# Reviewing a minibinder against Lentilactobacillus acylphosphatase

A loop phenylalanine marks this site on Lentilactobacillus acylphosphatase, alongside a glycine-rich loop and a helix bearing arginine and tryptophan.

Target sequence: MNDKIQTVKMNASGRVQGVGFRWSTIQLAESLNISGWVKNEIDGSVSILASGESENLAQFIQKIKNSPTPFAKVKSLQVNYIAKRVNKGFNVKY

Starting minibinder, 82 residues: MSEKEKAVEYMKAFVKSASKEEKREQLVFMKKALKKRRKELLKEGKKSSKALKKIKEVLKEMKADPNNEKLLVPAASALFEN

Folding the sequences together gives this model.
Amino acid sequence: MNDKIQTVKMNASGRVQGVGFRWSTIQLAESLNISGWVKNEIDGSVSILASGESENLAQFIQKIKNSPTPFAKVKSLQVNYIAKRVNKGFNVKY
Amino acid sequence: MSEKEKAVEYMKAFVKSASKEEKREQLVFMKKALKKRRKELLKEGKKSSKALKKIKEVLKEMKADPNNEKLLVPAASALFEN
């Protein structure tokens, strides 16, 4: 039950571009065995696709919500659970 | 660990493995943040503070070499100096 793979699509708004957010998101995803990608959006937000075991994914979401770098400030985080299989690996998407 | 120490440790890790593009973006951000912090300290009448002195030194070096990645750690230290 708690080891089921879940997938979320997220959008972070605030001071999230140019502040090491993508780099730190990759470090966090690797440490929690999260698959997916992180992308800067033209509107200044950052989108994240994240898939992993439910407990690790919950930790990932919480750390993103609390700003994963001292220089970022996440003002809002939209989180949507989706039914999608995600290949292993976590990368920047352009 | 103090906020300054946390920021410095984060920045050391960032500099070690982040891409050149990410470091350049971070340099642009740090320069803006240091200029803002300098303005705040001057408005508060803290003209002789240790923080202001460190900020001025880093900004002078950034002006001389805007792409110097070695300035990222000193910039983090200066930004979080109380």

Binder helices 1, 2 and 4 meet at that phenylalanine, target Phe71. Helices 1 and 2 also reach the target's Val19–Gly20 loop and the helix carrying Arg22 and Trp23. Every structure and binding outcome here is a computed prediction, not a measurement. Each round mutates the running best, initially the starting design.

## Round 1: Glu22→Asp

Binder Glu22, in helix 2, hydrogen-bonds to the backbone of target Trp23. Predicted affinity improves after Glu22→Asp, and the mutation is carried forward.

Asp22 trades that bond for a salt bridge with target Arg22. The shorter side chain may place its negative charge better against the arginine.

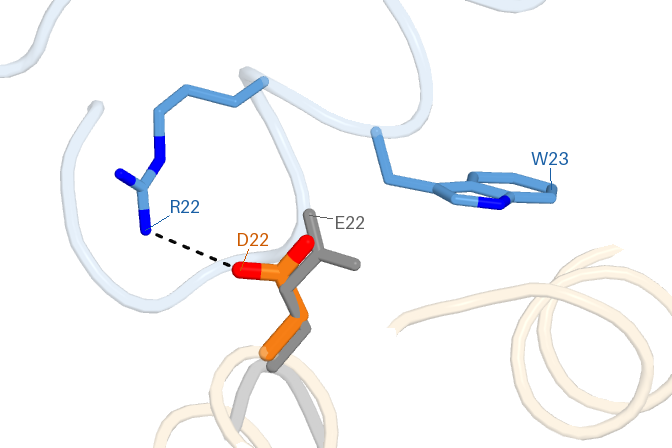
Glu22→Asp beside target Arg22 and Trp23, with the old side chain gray, the new one orange and target residues blue. Dashes in these pictures mark polar contacts in a single prediction; some don't hold up in repeat predictions, and the text doesn't count them.

## Round 2: Gln26→His and Ile55→Ala

Binder Gln26, in helix 2, rests against target Val19 and hydrogen-bonds to the Gly20 backbone. Binder Ile55, in helix 3, has no lasting target contact. The binder carrying Gln26→His and Ile55→Ala is predicted to outperform the running best, and both mutations stay.

His26 bonds to the backbone of target Val19 and touches Val19 and Phe71, while binder Phe14 gains contact with target Gly20. The histidine ring plausibly fits between the target loops, but neither mutation is tested alone.

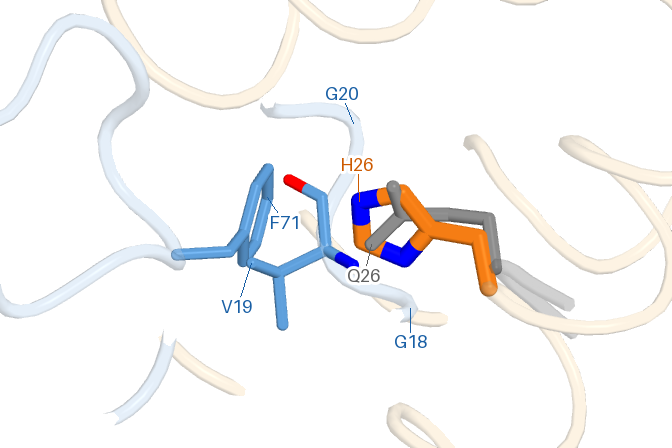
Gln26→His with target Gly18, Val19, Gly20 and Phe71.

## Round 3: Ser17→Val

Binder Ser17, in helix 1, hydrogen-bonds to target Trp23. With Ser17→Val applied, binding is expected to fall sharply, so serine stays.

Valine touches Trp23 but cannot replace the bond, and binder Ala18 loses its contact with that residue. A small polar group seems to suit this spot better than a branched hydrocarbon.

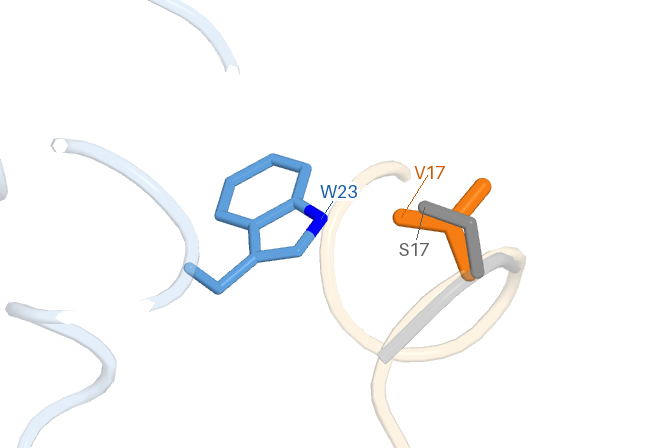
Ser17→Val beside target Trp23.

## Round 4: His26→Met

Binder His26 contacts target Val19 and Phe71 and bonds to the Val19 backbone. The His26→Met variant should, by prediction, bind about as well as the running best, which stands.

Methionine keeps the packing without the bond. Binder Ala7 now touches target Phe71, binder Glu25 touches target Gly18, and binder Tyr10 bonds to target Ser24. The histidine's bond may be dispensable, or these gains may offset it.

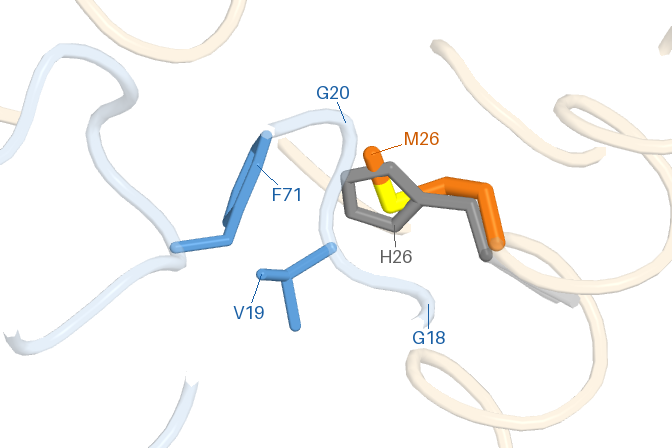
His26→Met with target Gly18, Val19, Gly20 and Phe71.

## Round 5: Ala76→Glu and Leu79→Gly

Binder Ala76 and Leu79, in helix 4, both lie against target Phe71. Owing to Ala76→Glu and Leu79→Gly together, the modeled complex weakens greatly, and neither is kept.

Both positions lose hold of the target. Binder His26 loses its backbone bond, while binder Tyr10 leaves target Ser24 and moves its bond from Gly20 to Val19. A charge beside the aromatic ring, a helix-loosening glycine, or both could be responsible.

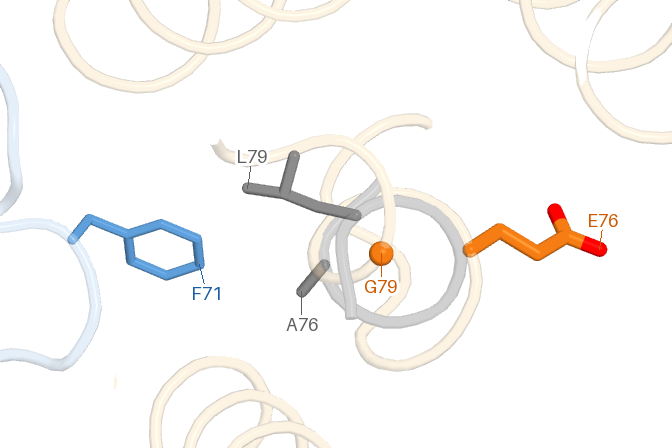
Ala76→Glu and Leu79→Gly beside target Phe71.

## Round 6: His26→Arg

Binder His26 sits against target Val19 and Phe71. Computed affinity drops steeply after His26→Arg, so histidine remains.

The variant has no reliable placement on the target, leaving its contacts unknown. A long, positively charged side chain probably suits these nonpolar neighbors poorly.

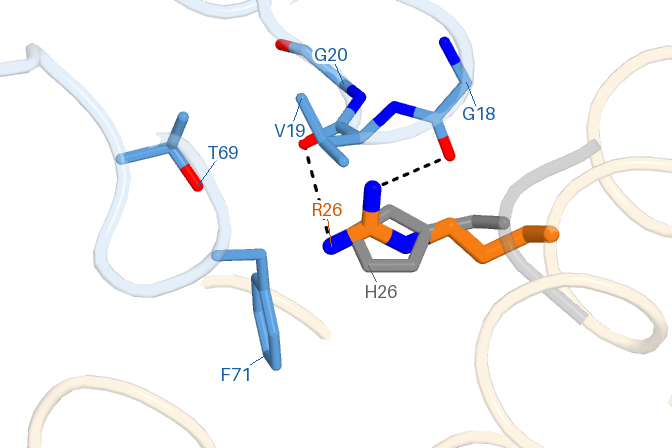
His26→Arg with target Val19, Gly20, Thr69 and Phe71.

## Round 7: Leu79→Gly

Binder Leu79 touches target Phe71 from helix 4. Carrying Leu79→Gly alone, the binder roughly matches the running best in predicted binding, and the mutation is not adopted.

That contact disappears, binder Ala7 reaches target Phe71, and binder Tyr10 and His26 change as in round 5. Those changes appear tolerable, which points to Glu76, alone or combined with glycine, as the cause of the earlier loss.

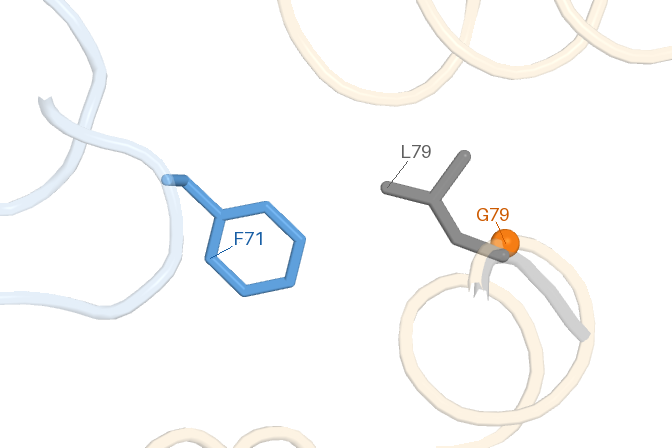
Leu79→Gly beside target Phe71.

## Round 8: Asp22→Trp

Binder Asp22 forms a salt bridge with target Arg22. With Asp22→Trp applied, binding is expected to hold about level, and aspartate stays.

The new ring spreads across target Arg22, Trp23, Ile26 and Val92. Broader packing apparently compensates for the lost charge pair.

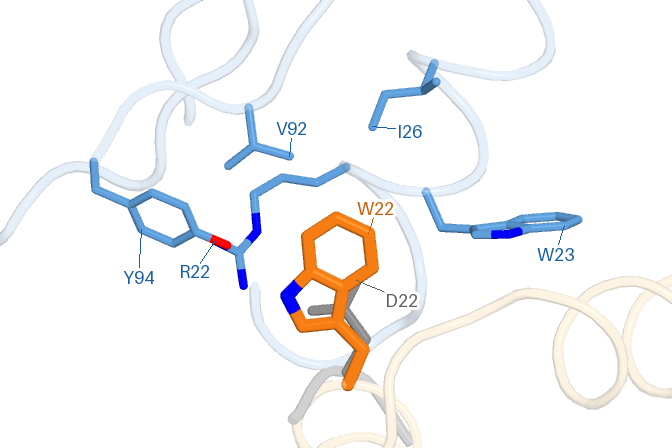
Asp22→Trp with target Arg22, Trp23, Ile26, Val92 and Tyr94.

## Round 9: His26→Met and Phe80→Tyr

Binder His26 engages target Val19 and Phe71, and binder Phe80 meets Phe71 from helix 4. The variant with His26→Met and Phe80→Tyr is predicted to bind about as tightly as the running best, which is retained.

Met26 packs as in round 4. Tyr80 keeps target Phe71 and bonds to the Pro70 backbone, while binder Ala76 loses its Phe71 contact. Since methionine alone is also neutral, the added hydroxyl seems to bring little.

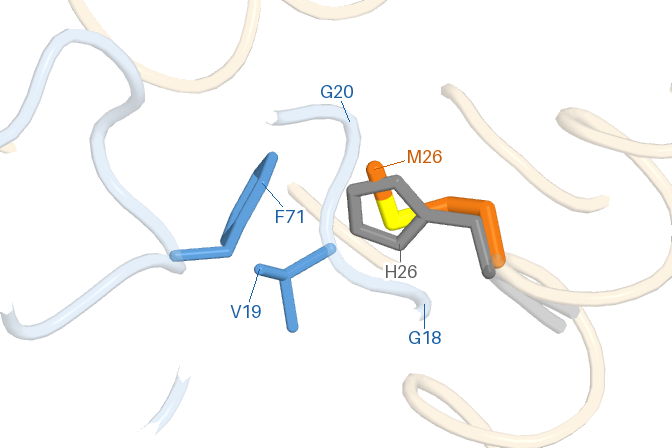
His26→Met, one of the paired mutations, with target Gly18, Val19, Gly20 and Phe71.

## Round 10: Phe14→Arg and Phe29→Tyr

Binder Phe14, in helix 1, covers target Gly20 and Trp23. Binder Phe29, in helix 2, covers target Arg15, Val19 and Phe71. With Phe14→Arg and Phe29→Tyr, the predicted complex weakens severely, and both are dropped.

No dependable binding arrangement emerges. Burying a charge at position 14 is a plausible cause, but the tyrosine's effect cannot be separated from it.

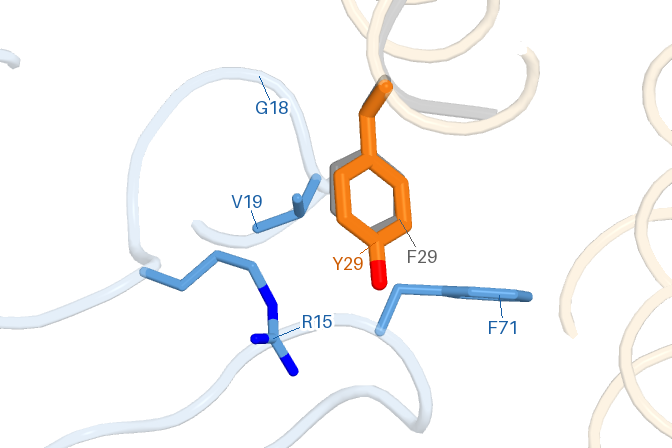
Phe29→Tyr with target Arg15, Gly18, Val19 and Phe71.

## Round 11: Tyr10→Trp and His26→Ala

Binder Tyr10, in helix 1, bonds to the target's Gly20 backbone and touches Trp23, Ser24, Thr69, Pro70 and Phe71. Binder His26 spans target Val19 and Phe71. Predicted affinity is essentially unchanged after Tyr10→Trp and His26→Ala, so the running best stands.

Trp10 lies against target Gly20, Trp23, Thr69, Pro70 and Phe71 and bonds to Ser24. Ala26 only grazes target Gly18. Both mutations could be neutral, or their effects could cancel.

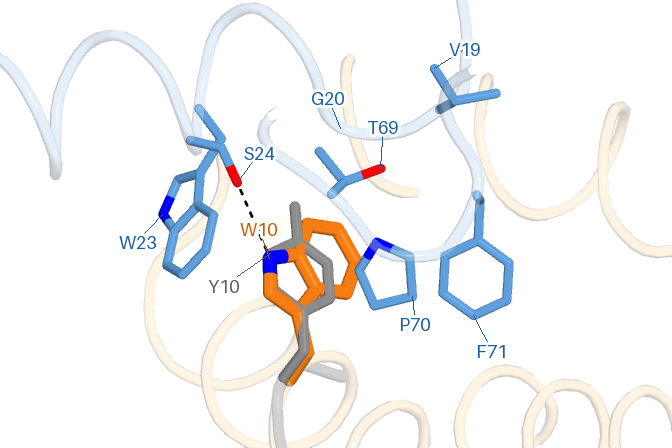
Tyr10→Trp with target Gly20, Trp23, Ser24, Thr69, Pro70 and Phe71.

## Round 12: Met30→Tyr

Binder Met30, in helix 2, leans on target Phe71. The binder carrying Met30→Tyr underperforms the running best in computed binding and is set aside.

Tyr30 still touches Phe71, and binder Ala7 joins it, so the contacts do not explain the loss. Flexible methionine may simply fit better than a rigid ring.

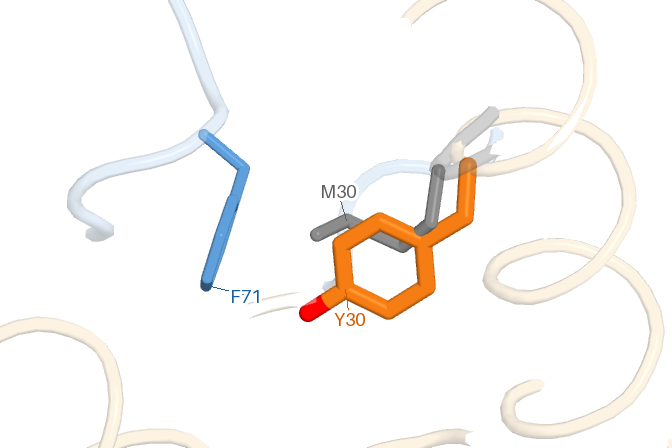
Met30→Tyr beside target Phe71.

## Round 13: Ala18→Phe

Binder Ala18, in the loop after helix 1, touches target Trp23. With Ala18→Phe applied, predicted binding is greatly reduced, and alanine stays.

The variant cannot be placed on the target with confidence. There is probably too little room for a phenyl ring beside Trp23.

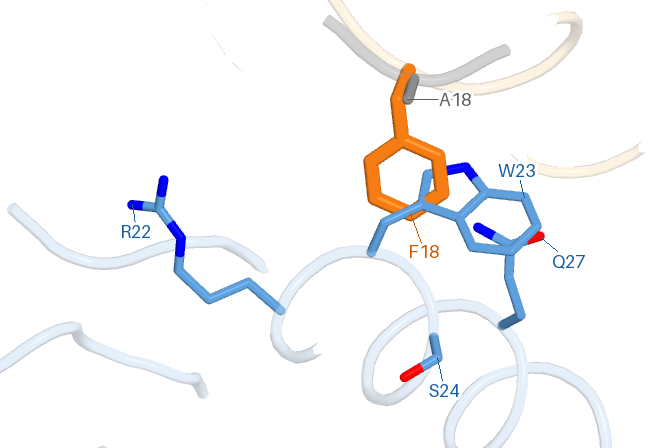
Ala18→Phe, with the variant laid onto the earlier design's pose, near target Arg22, Trp23, Ser24 and Gln27.

## Round 14: Tyr10→Trp

Binder Tyr10 bonds to the target's Gly20 backbone and lies between Trp23 and the Thr69–Phe71 loop. The Tyr10→Trp variant is expected to bind more tightly than the running best, and it takes over.

Trp10 packs as in round 11 and again bonds to target Ser24, its larger ring probably filling the space more fully. The two variants differ only at binder position 26, suggesting that alanine there cancels the tryptophan's benefit.

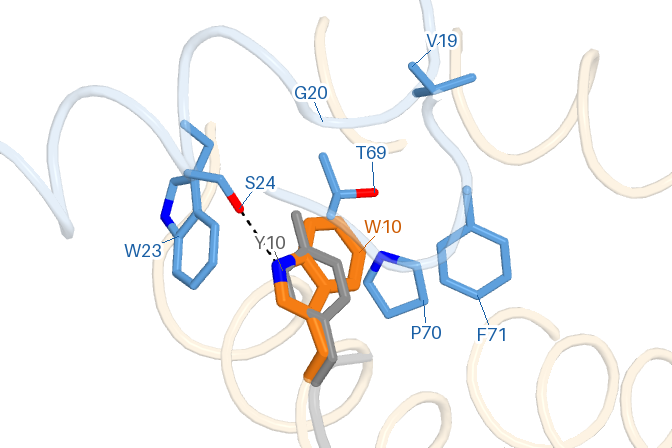
Tyr10→Trp among target Gly20, Trp23, Ser24, Thr69, Pro70 and Phe71.

## Round 15: Phe29→Glu

Binder Phe29 rests on target Arg15, Val19 and Phe71. Owing to Phe29→Glu, the modeled complex weakens, so phenylalanine is kept.

Glu29 touches target Gly18 and Val19 but forms no salt bridge with Arg15. Binder His26 loses its backbone bond and binder Ala13 leaves target Trp23, although binder Ala7 gains target Phe71. Aromatic coverage seems more useful here than charge.

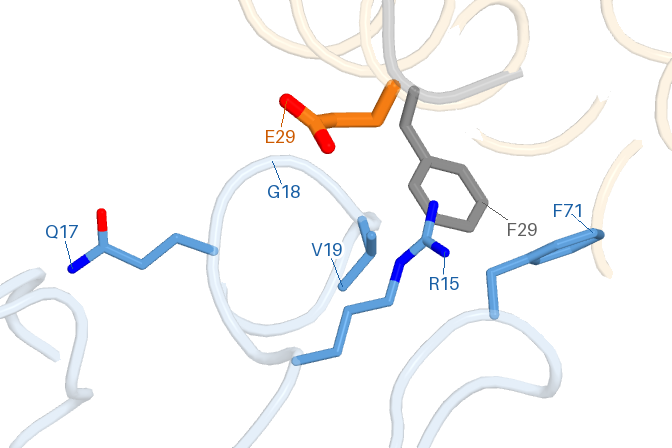
Phe29→Glu with target Arg15, Gly18, Val19 and Phe71.

## Round 16: Phe14→Asp

Binder Phe14 lies over target Gly20 and Trp23. Predicted affinity falls sharply after Phe14→Asp, and the mutation is discarded.

Asp14 bonds to the backbones of target Gly18, Val19 and Gly20 and pairs with Arg22. However, the binder shifts, and despite new contacts from its Lys6, Ala7 and Val8, its Trp10 loses target Ser24, Thr69 and Pro70. The polar gains probably cannot repay burying a charge and displacing the tryptophan.

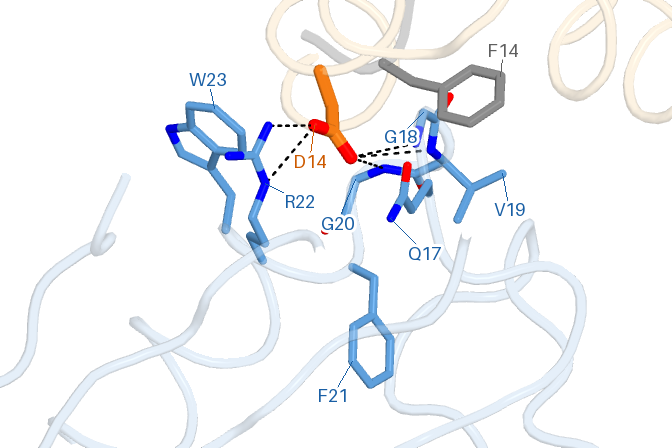
Phe14→Asp, with the old binder laid onto the new pose, near target Gly18, Val19, Gly20, Arg22 and Trp23.

## Round 17: Phe80→Leu

Binder Phe80 touches target Phe71. The binder carrying Phe80→Leu is predicted to roughly match the running best, which stays in place.

Leu80 makes no persistent target contact, suggesting that this position contributes little.

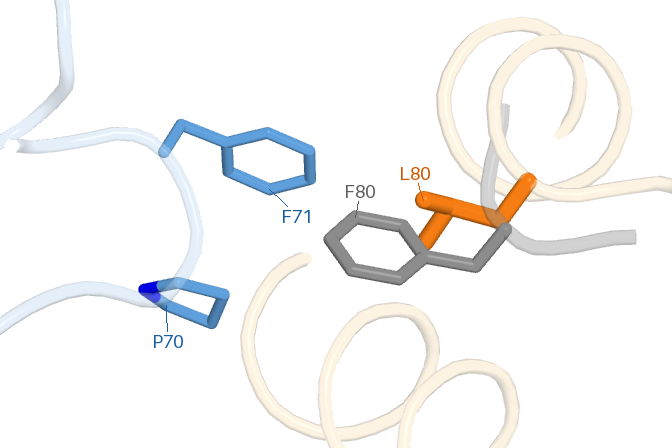
Phe80→Leu beside target Pro70 and Phe71.

## The overall best design

The round 14 design is the overall best, with far better predicted binding than the start and a confidently modeled interface. It carries Tyr10→Trp, Glu22→Asp, Gln26→His and Ile55→Ala.

Final sequence: MSEKEKAVEWMKAFVKSASKEDKREHLVFMKKALKKRRKELLKEGKKSSKALKKAKEVLKEMKADPNNEKLLVPAASALFEN

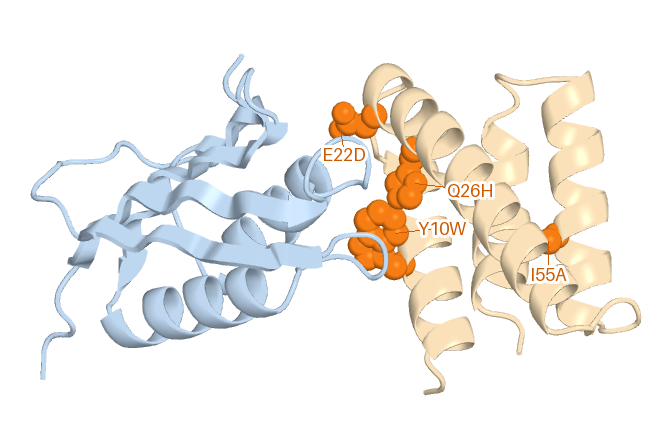
The whole final complex, with the target pale blue, the binder pale orange and side chains that differ from the start as orange spheres.

## What this target wants from a binder

The predictions favor an aromatic center: binder Trp10 between target Trp23 and the Thr69–Phe71 loop, binder Phe14 over target Gly20 and Trp23, and binder Phe29 across target Arg15, Val19 and Phe71. Binder position 26 does best with a medium-sized side chain reaching target Val19 and Phe71, either histidine or methionine. At binder position 30, methionine is preferred to tyrosine.

Beside target Trp23, the models favor the binder's small Ser17 and Ala18. Binder position 22 can meet target Arg22 through aspartate's charge or tryptophan's broad surface, and binder positions 79 and 80 tolerate the substitutions tried.

The predictions argue against added bulk at binder positions 17 and 18, and against the charged residues tried at 14, 26, 29 and probably 76. Above all, they disfavor giving up central aromatic packing for extra hydrogen bonds.